User: The site on bacterial structural protein P5 mixes a stretch rich in acidic side chains with several arginines and a tryptophan. How does a 72-residue minibinder suit negative, positive and nonpolar surfaces at once?

Target: MTTWEPRGVRNNNPGNIEYNGTQWKGLDSPPSDGRFARFVEPVYGIRALARVIDTYYRKHGINTVRGVINRWAPSTENDTGSYIEHVAEEVGASPDAPLNLTKPAVRVPLIAAIIEHENGQQPYATALIKRGVKMA

Starting binder: SEARAKRRLRLSDELDKQAKKKRNLYRKLLMKERRLKRAGDTKGAAEAQAQREEAFAQRQEILKEFAELFAQ

Modelled complex:
Amino acid sequence: MTTWEPRGVRNNNPGNIEYNGTQWKGLDSPPSDGRFARFVEPVYGIRALARVIDTYYRKHGINTVRGVINRWAPSTENDTGSYIEHVAEEVGASPDAPLNLTKPAVRVPLIAAIIEHENGQQPYATALIKRGVKMA
Amino acid sequence: SEARAKRRLRLSDELDKQAKKKRNLYRKLLMKERRLKRAGDTKGAAEAQAQREEAFAQRQEILKEFAELFAQ
């Protein structure tokens, strides 16, 4: 049975980060599909996602699953509640529990859950996600 | 041409929105299926699974259409 890849997987950009001219590490040529960034390999797209989540923490103090998902998936998503519940379950924490986002053991499961939700699948091995998170 | 590229971008964004709706439905049904399994409601879980599989198939058709848009 043939399966087709979601847009973010096709672009090696599992966070679906919009291309606005920012010179992300690992951009492909062309650097976008007309809206979203394209990366040469998935590790760079995972790195970019991890850096965005890190910015939420560093810049705004966001350190809960609810806080991260509310910022990541703004109100235009029609089911942020289910998103929060799914990520919290995968992380193994209450949606409102403070997370120590300085720890890779906390960040990696969070990033993995976001990838799975955004794309409706998890095509990436844990080692690849860990590598992208470390490069952030 | 620039006009053709803009039309393709608009079509791809519409397909992306449609695919996201099916992704969200799939996840809702997956979470429902898991809750029903934990509760011992095997009939309800099987019904949720069937609905989840339909949402998956519907999304696959949208993703196929997306891929075909960029094949030429």
């Amino acid at each position: 049975m043939t399966t087709w890849e979601p847009r973010g997987v096709r672009n090696n950009n599992p966070g679906n980060i919009e291309y606005n001219g920012t010179q992300w590490k690992g951009l492909d040529s062309p650097p976008s599909d007309g809206r979203f960034a394209r990366f040469v390999e998935p590790v760079y797209g995972i790195r970019a996602l991890a850096r965005v989540i890190d910015t939420y923490y560093r810049k705004h103090g966001i350190n809960t699953v609810r806080g991260v998902i509310n910022r990541w998936a703004p109100s235009t998503e029609n089911d942020t509640g289910s998103y929060i519940e799914h990520v919290a379950e995968e992380v193994g924490a209450s949606p409102d529990a403070p997370l120590n986002l300085t720890k890779p053991a906390v960040r990696v499961p969070l990033i993995a859950a976001i990838i799975e939700h955004e794309n409706g699948q998890q095509p990436y091995a844990t080692a690849l996600i860990k590598r992208g998170v470390k490069m952030a | 041409s620039e006009a053709r590229a803009k039309r393709r971008l608009r079509l791809s964004d519409e397909l992306d929105k449609q695919a996201k709706k099916k992704r969200n439905l799939y996840r809702k049904l997956l979470m429902k299926e898991r809750r029903l399994k934990r509760a011992g409601d095997t009939k309800g879980a099987a019904e949720a699974q069937a609905q989840r599989e339909e949402a998956f198939a519907q999304r696959q058709e949208i993703l196929k259409e997306f891929a075909e848009l960029f094949a030429q």

Reply: It has two helices whose side chains can offer charges, hydrogen bonds and nonpolar contact. All structures and binding effects here are computed, not measured. Each step is compared with the working design, the best so far.

User: What does Leu9Val do in the first helix?

Reply: Predicted binding is about the same. The smaller valine still touches target Gly34, so leucine's extra reach seems unnecessary. The starting binder remains the working design.

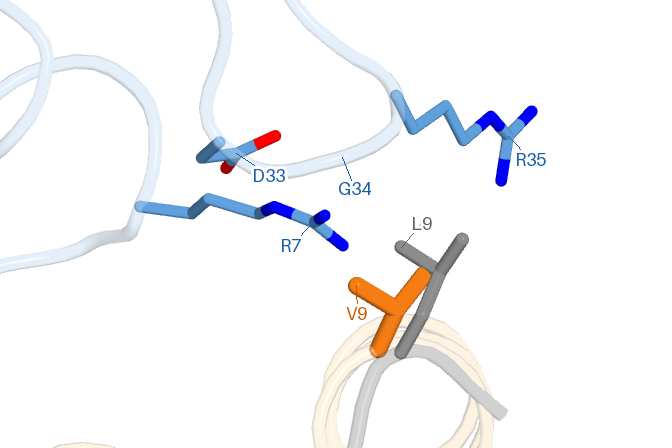
Leu9Val, with the old side chain gray, the new one orange, and target Arg7, Asp33, Gly34 and Arg35 blue. Throughout, dashed lines are the polar contacts of just the one model drawn; the text counts only contacts that most of the models share.

User: And Arg34Lys/Arg59Ser, one in each helix?

Reply: The pair comes out far behind in the prediction and is dropped. Binder Arg34 forms a salt bridge with target Glu90, and Arg59 hydrogen-bonds to the backbone of target Asn119. The variant cannot be placed reliably, and neither mutation can be blamed alone.

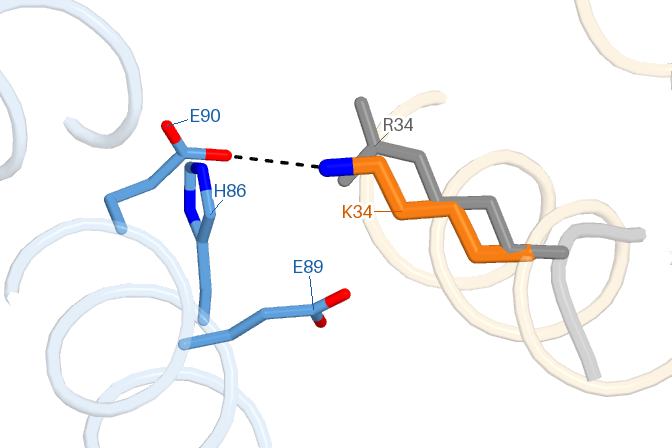
Arg34Lys beside target His86, Glu89 and Glu90.

User: What about Asp13Asn/Phe70Arg?

Reply: This is predicted to strengthen binding greatly and becomes the working design. Position 13 trades its salt bridge with target Arg7 for a hydrogen bond. On the second helix, where phenylalanine has no steady partner, Arg70 reaches the backbone of target Asp33. Either mutation could supply the gain.

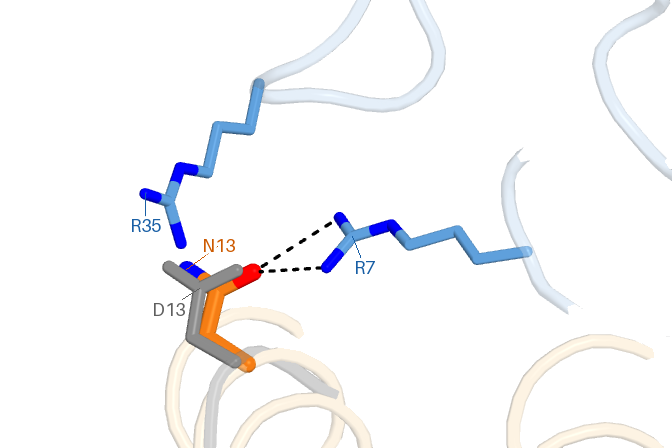
Asp13Asn beside target Arg7 and Arg35.

User: How does Asn13Glu fare?

Reply: It comes out level in the prediction, so Asn13 stays. Glutamate replaces the hydrogen bond with salt bridges to target Arg7 and Arg35, but contacts with target Gly34, Arg10 and Asp33 disappear elsewhere, perhaps cancelling the benefit.

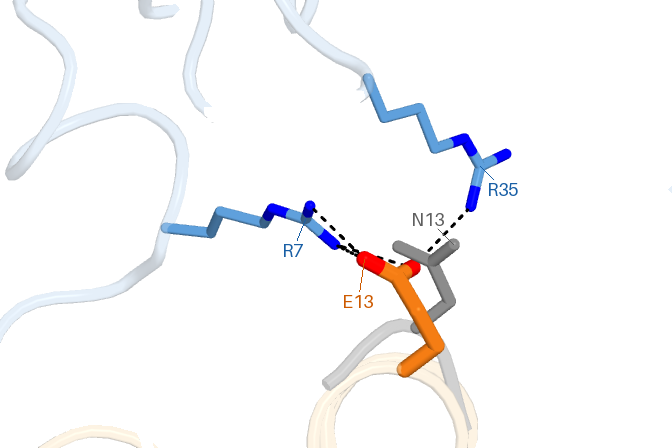
Asn13Glu with target Arg7 and Arg35.

User: What of Arg59Leu/Lys64Val in the second helix?

Reply: It is expected to hurt badly and is set aside. It removes the arginine bonded to target Asn119 and the lysine lying against target Trp4. No trustworthy pose emerges to show what their replacements do.

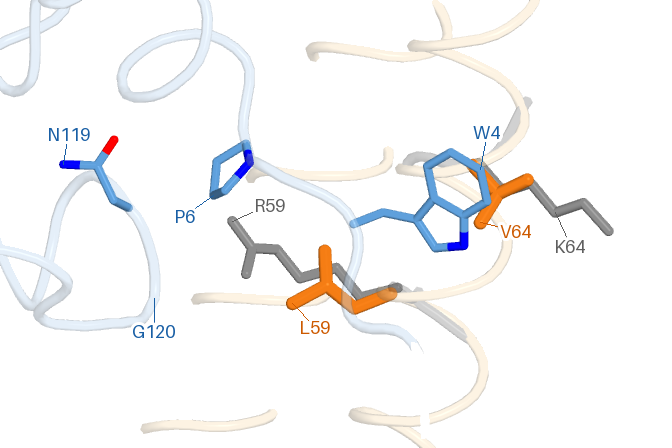
Arg59Leu/Lys64Val laid onto the working design's pose, near target Trp4, Pro6, Asn119 and Gly120.

User: And Arg23Gln, midway along the first helix?

Reply: The variant is expected to be a weaker binder, so Arg23 stays. Glutamine keeps the hydrogen bonds to the backbone of target His117 and Glu118 but loses the salt bridges to target Glu77 and Glu118. This acidic patch probably favors a positive charge.

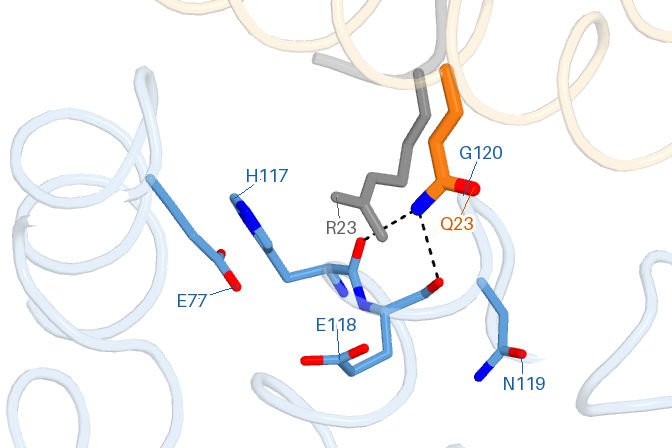
Arg23Gln among target Glu77, His117, Glu118, Asn119 and Gly120.

User: What happens with Asn24Arg/Leu63Lys?

Reply: It is predicted to impair binding severely and is dropped. Binder Asn24 only grazes the target, whereas Leu63 rests against target Trp4 and Pro6. A charge may suit that nonpolar patch poorly, but the variant's pose is uncertain and neither mutation is isolated.

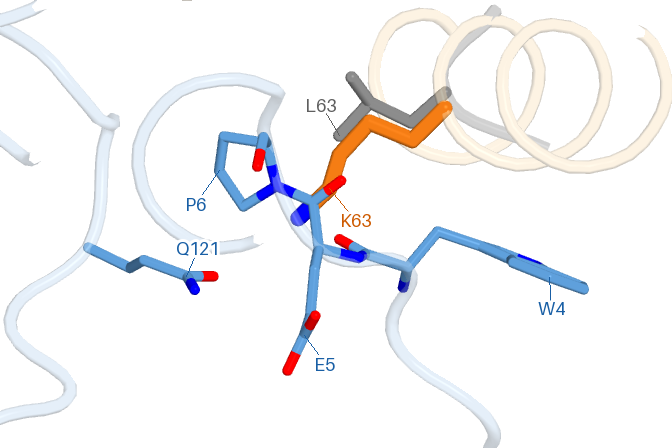
Leu63Lys laid onto the working design's pose, near target Trp4, Glu5, Pro6 and Gln121.

User: How about Met31Gln/Ala67Ile?

Reply: It falls far behind in the prediction and is not kept. Binder Met31 touches target Glu85, and Ala67 sits against target Trp4. Added polarity at the first or bulk at the second could be responsible, though there is no dependable pose to check.

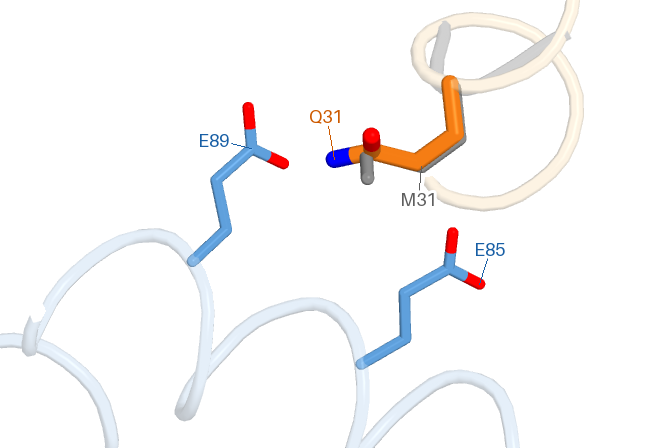
Met31Gln laid onto the working design's pose, near target Glu85 and Glu89.

User: What does Arg27Phe/Lys28Arg do in the first helix?

Reply: It is expected to help greatly, and both mutations carry forward. Position 27 gives up a hydrogen bond to target His86 and a salt bridge to target Glu116, instead laying a ring against target His86, Glu116, His117 and Gly120. Arg28 preserves the salt bridge to target Asp79. Aromatic packing is a plausible cause, but this step does not separate the two.

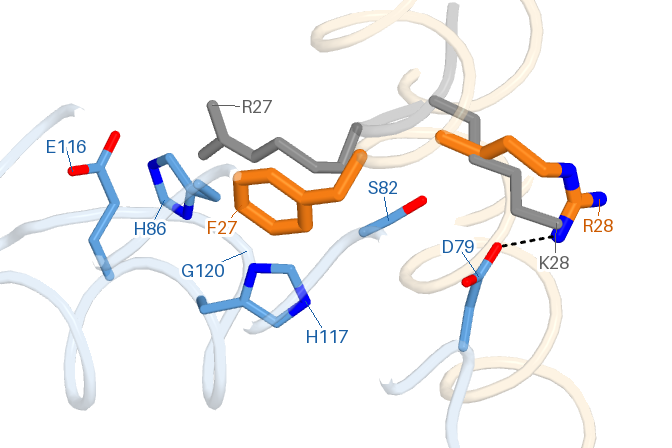
Arg27Phe/Lys28Arg with target Asp79, His86, Glu116, His117 and Gly120.

User: And Leu30Pro/Gln60Met?

Reply: Binding is predicted to weaken sharply, so the working design stands. Methionine loses glutamine's contact with target Thr3 and Trp4, including a hydrogen bond to the Trp4 backbone. Binder Leu30 hardly meets the target, but proline could distort the first helix, so either mutation may contribute.

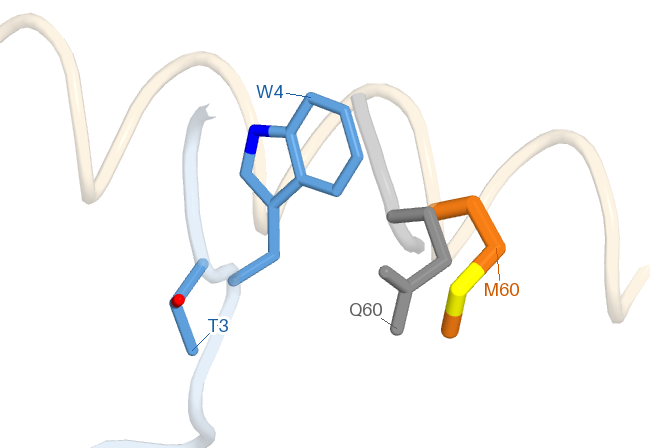
Gln60Met beside target Thr3 and Trp4.

User: What about Leu15Glu?

Reply: It comes out ahead in the prediction and joins the working design. Leucine at this first-helix position has no lasting target contact, while glutamate forms a salt bridge with target Arg10. That charge pairing likely explains the gain, and binder Ser12 also comes to touch target Arg7.

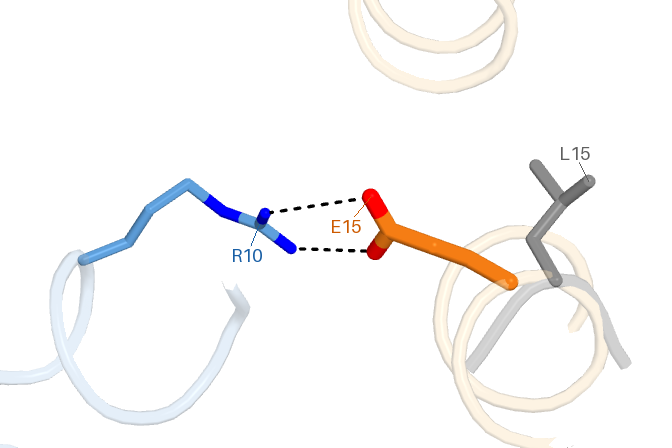
Leu15Glu beside target Arg10.

User: How does Arg23Lys compare?

Reply: No real change in binding is expected, and arginine stays. Lysine keeps the hydrogen bonds to the backbone of target His117 and Glu118, though not the Glu118 salt bridge. Set beside glutamine, this suggests that positive charge matters more than one particular bridge.

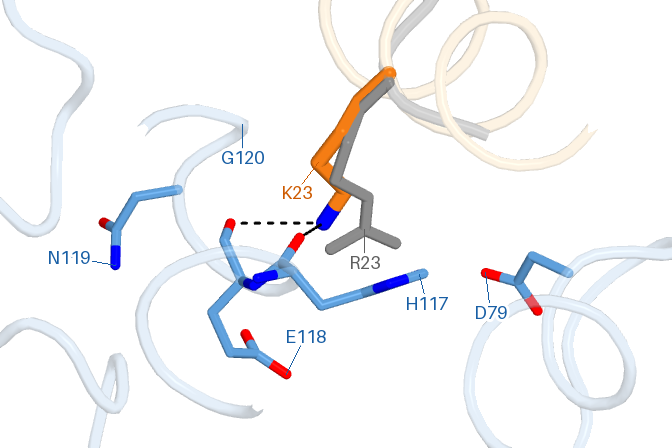
Arg23Lys among target Asp79, His117, Glu118 and Gly120.

User: And Arg28Ala/Arg38Asn?

Reply: The prediction is roughly a tie, so neither is adopted. In the working design, Arg28 now only brushes target Ser82, and alanine is similarly peripheral. Asn38 loses the salt bridge to target Glu89, which appears dispensable.

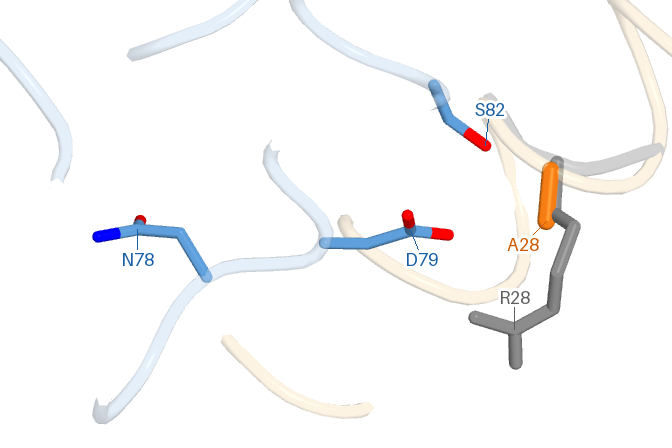
Arg28Ala near target Asn78, Asp79 and Ser82.

User: What does Asn13Asp do, restoring the starting residue?

Reply: It leaves predicted binding essentially unchanged, and Asn13 stays. Salt bridges to target Arg7 and Arg35 replace the hydrogen bond to Arg7. This hints that Phe70Arg drove the earlier shared gain, although the background now differs.

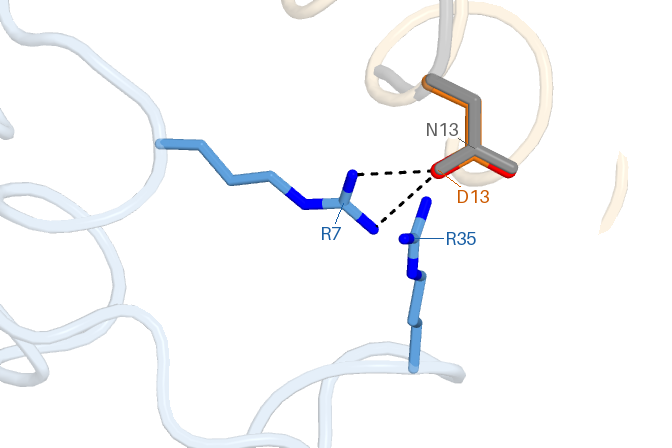
Asn13Asp with target Arg7 and Arg35.

User: What of Ser1Asp/Arg59Met?

Reply: It is expected neither to help nor to hurt, and is not kept. Neither residue at the binder's tip engages the target steadily. Met59 exchanges the hydrogen bond to target Asn119 for contact with target Gly120, so arginine seems replaceable here.

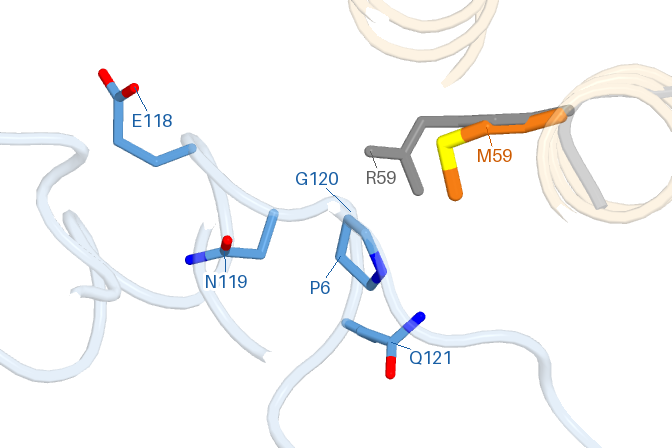
Arg59Met near target Pro6, Asn119 and Gly120.

User: How about Asn13Leu/Lys20Arg?

Reply: It comes out even in the prediction, leaving the working design alone. Leu13 loses the hydrogen bond to target Arg7 and touches target Phe36. Unlike lysine, Arg20 holds target Glu77 and Asn78, but it also nears the positive target Arg7, which may offset those gains.

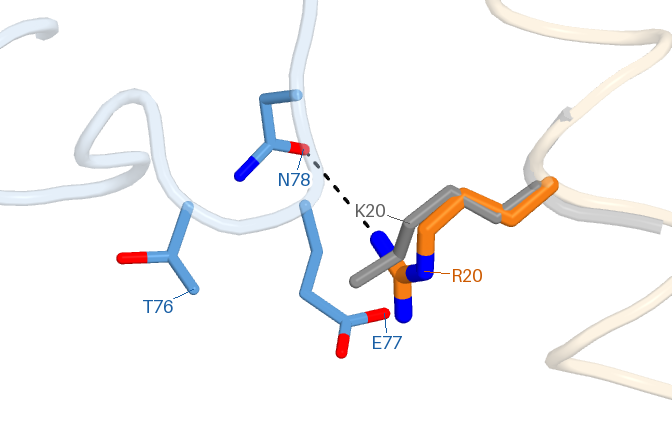
Lys20Arg beside target Thr76, Glu77 and Asn78.

User: And Ser12Glu/Asn24Lys?

Reply: Predicted binding hardly moves, so neither carries forward. Glu12 still touches target Arg7 and adds a salt bridge to target Arg10, possibly balanced by repulsion from target Asp33. Position 24 stays at the fringe of the interface.

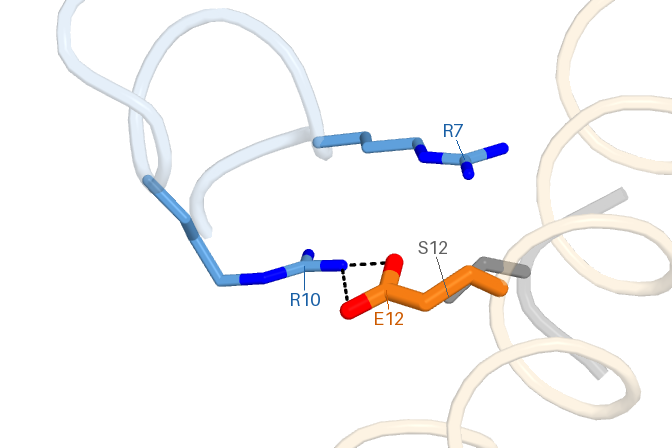
Ser12Glu with target Arg7 and Arg10.

User: What happens with Leu9Val/Arg59Trp?

Reply: The pair is predicted to weaken binding and is dropped. Valine keeps the contact with target Gly34. Tryptophan lies against target Pro6, Asn119 and Gly120 without arginine's hydrogen bond, and binder Arg23 loses its bond to the backbone of target Glu118. Since Val9 and Met59 are tolerated in earlier steps, the ring's bulk is the likelier cause.

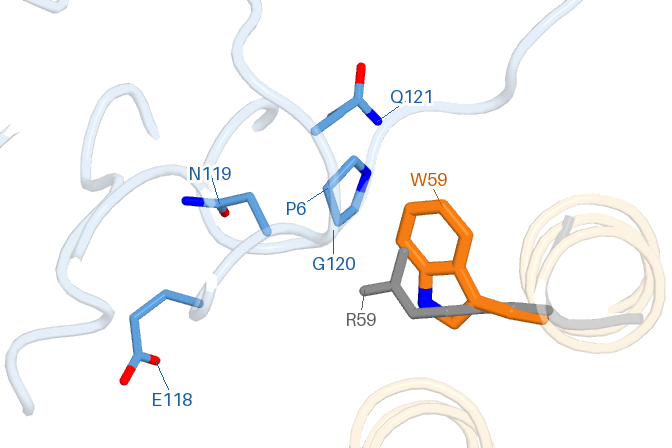
Arg59Trp near target Pro6, Glu118, Asn119 and Gly120.

User: Which design is best overall?

Reply: The one carrying Asp13Asn/Leu15Glu/Arg27Phe/Lys28Arg/Phe70Arg. It is expected to be a much stronger binder than the start, and its interface is modelled with confidence.

Its sequence: SEARAKRRLRLSNEEDKQAKKKRNLYFRLLMKERRLKRAGDTKGAAEAQAQREEAFAQRQEILKEFAELRAQ

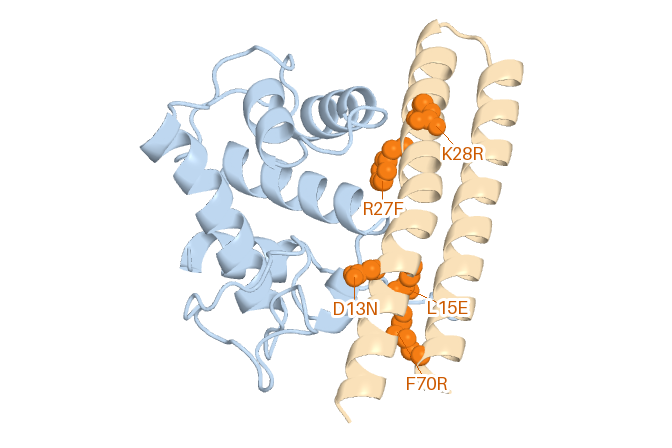
The final complex, target pale blue and binder pale orange, with side chains that differ from the start as orange spheres.

User: What does this target want from a binder?

Reply: On the binder's first helix, the predictions favor glutamate at 15 facing target Arg10 and a positive side chain at 23 near target Glu118. They probably also favor an aromatic ring at 27 against target His86 and His117. Binder Met31, Arg34 and Arg35 meet the acidic helix bearing target Glu85, Glu89 and Glu90, though their individual worth is untested.

On the second helix, the favored designs keep Gln60, Leu63, Lys64 and Ala67 around target Trp4, combining a backbone hydrogen bond with nonpolar contact. Binder Arg70 arrives with a large gain but ends up near the like-charged target Arg10, so its role is uncertain.

Binder positions 9, 13, 28 and 38 tolerate the substitutions tried, and extra salt bridges do not always pay. The predictions argue against a neutral residue at 23. Less certainly, because these come paired with other mutations, they disfavor a bulky ring at 59, proline within the first helix and changes to the group around target Trp4.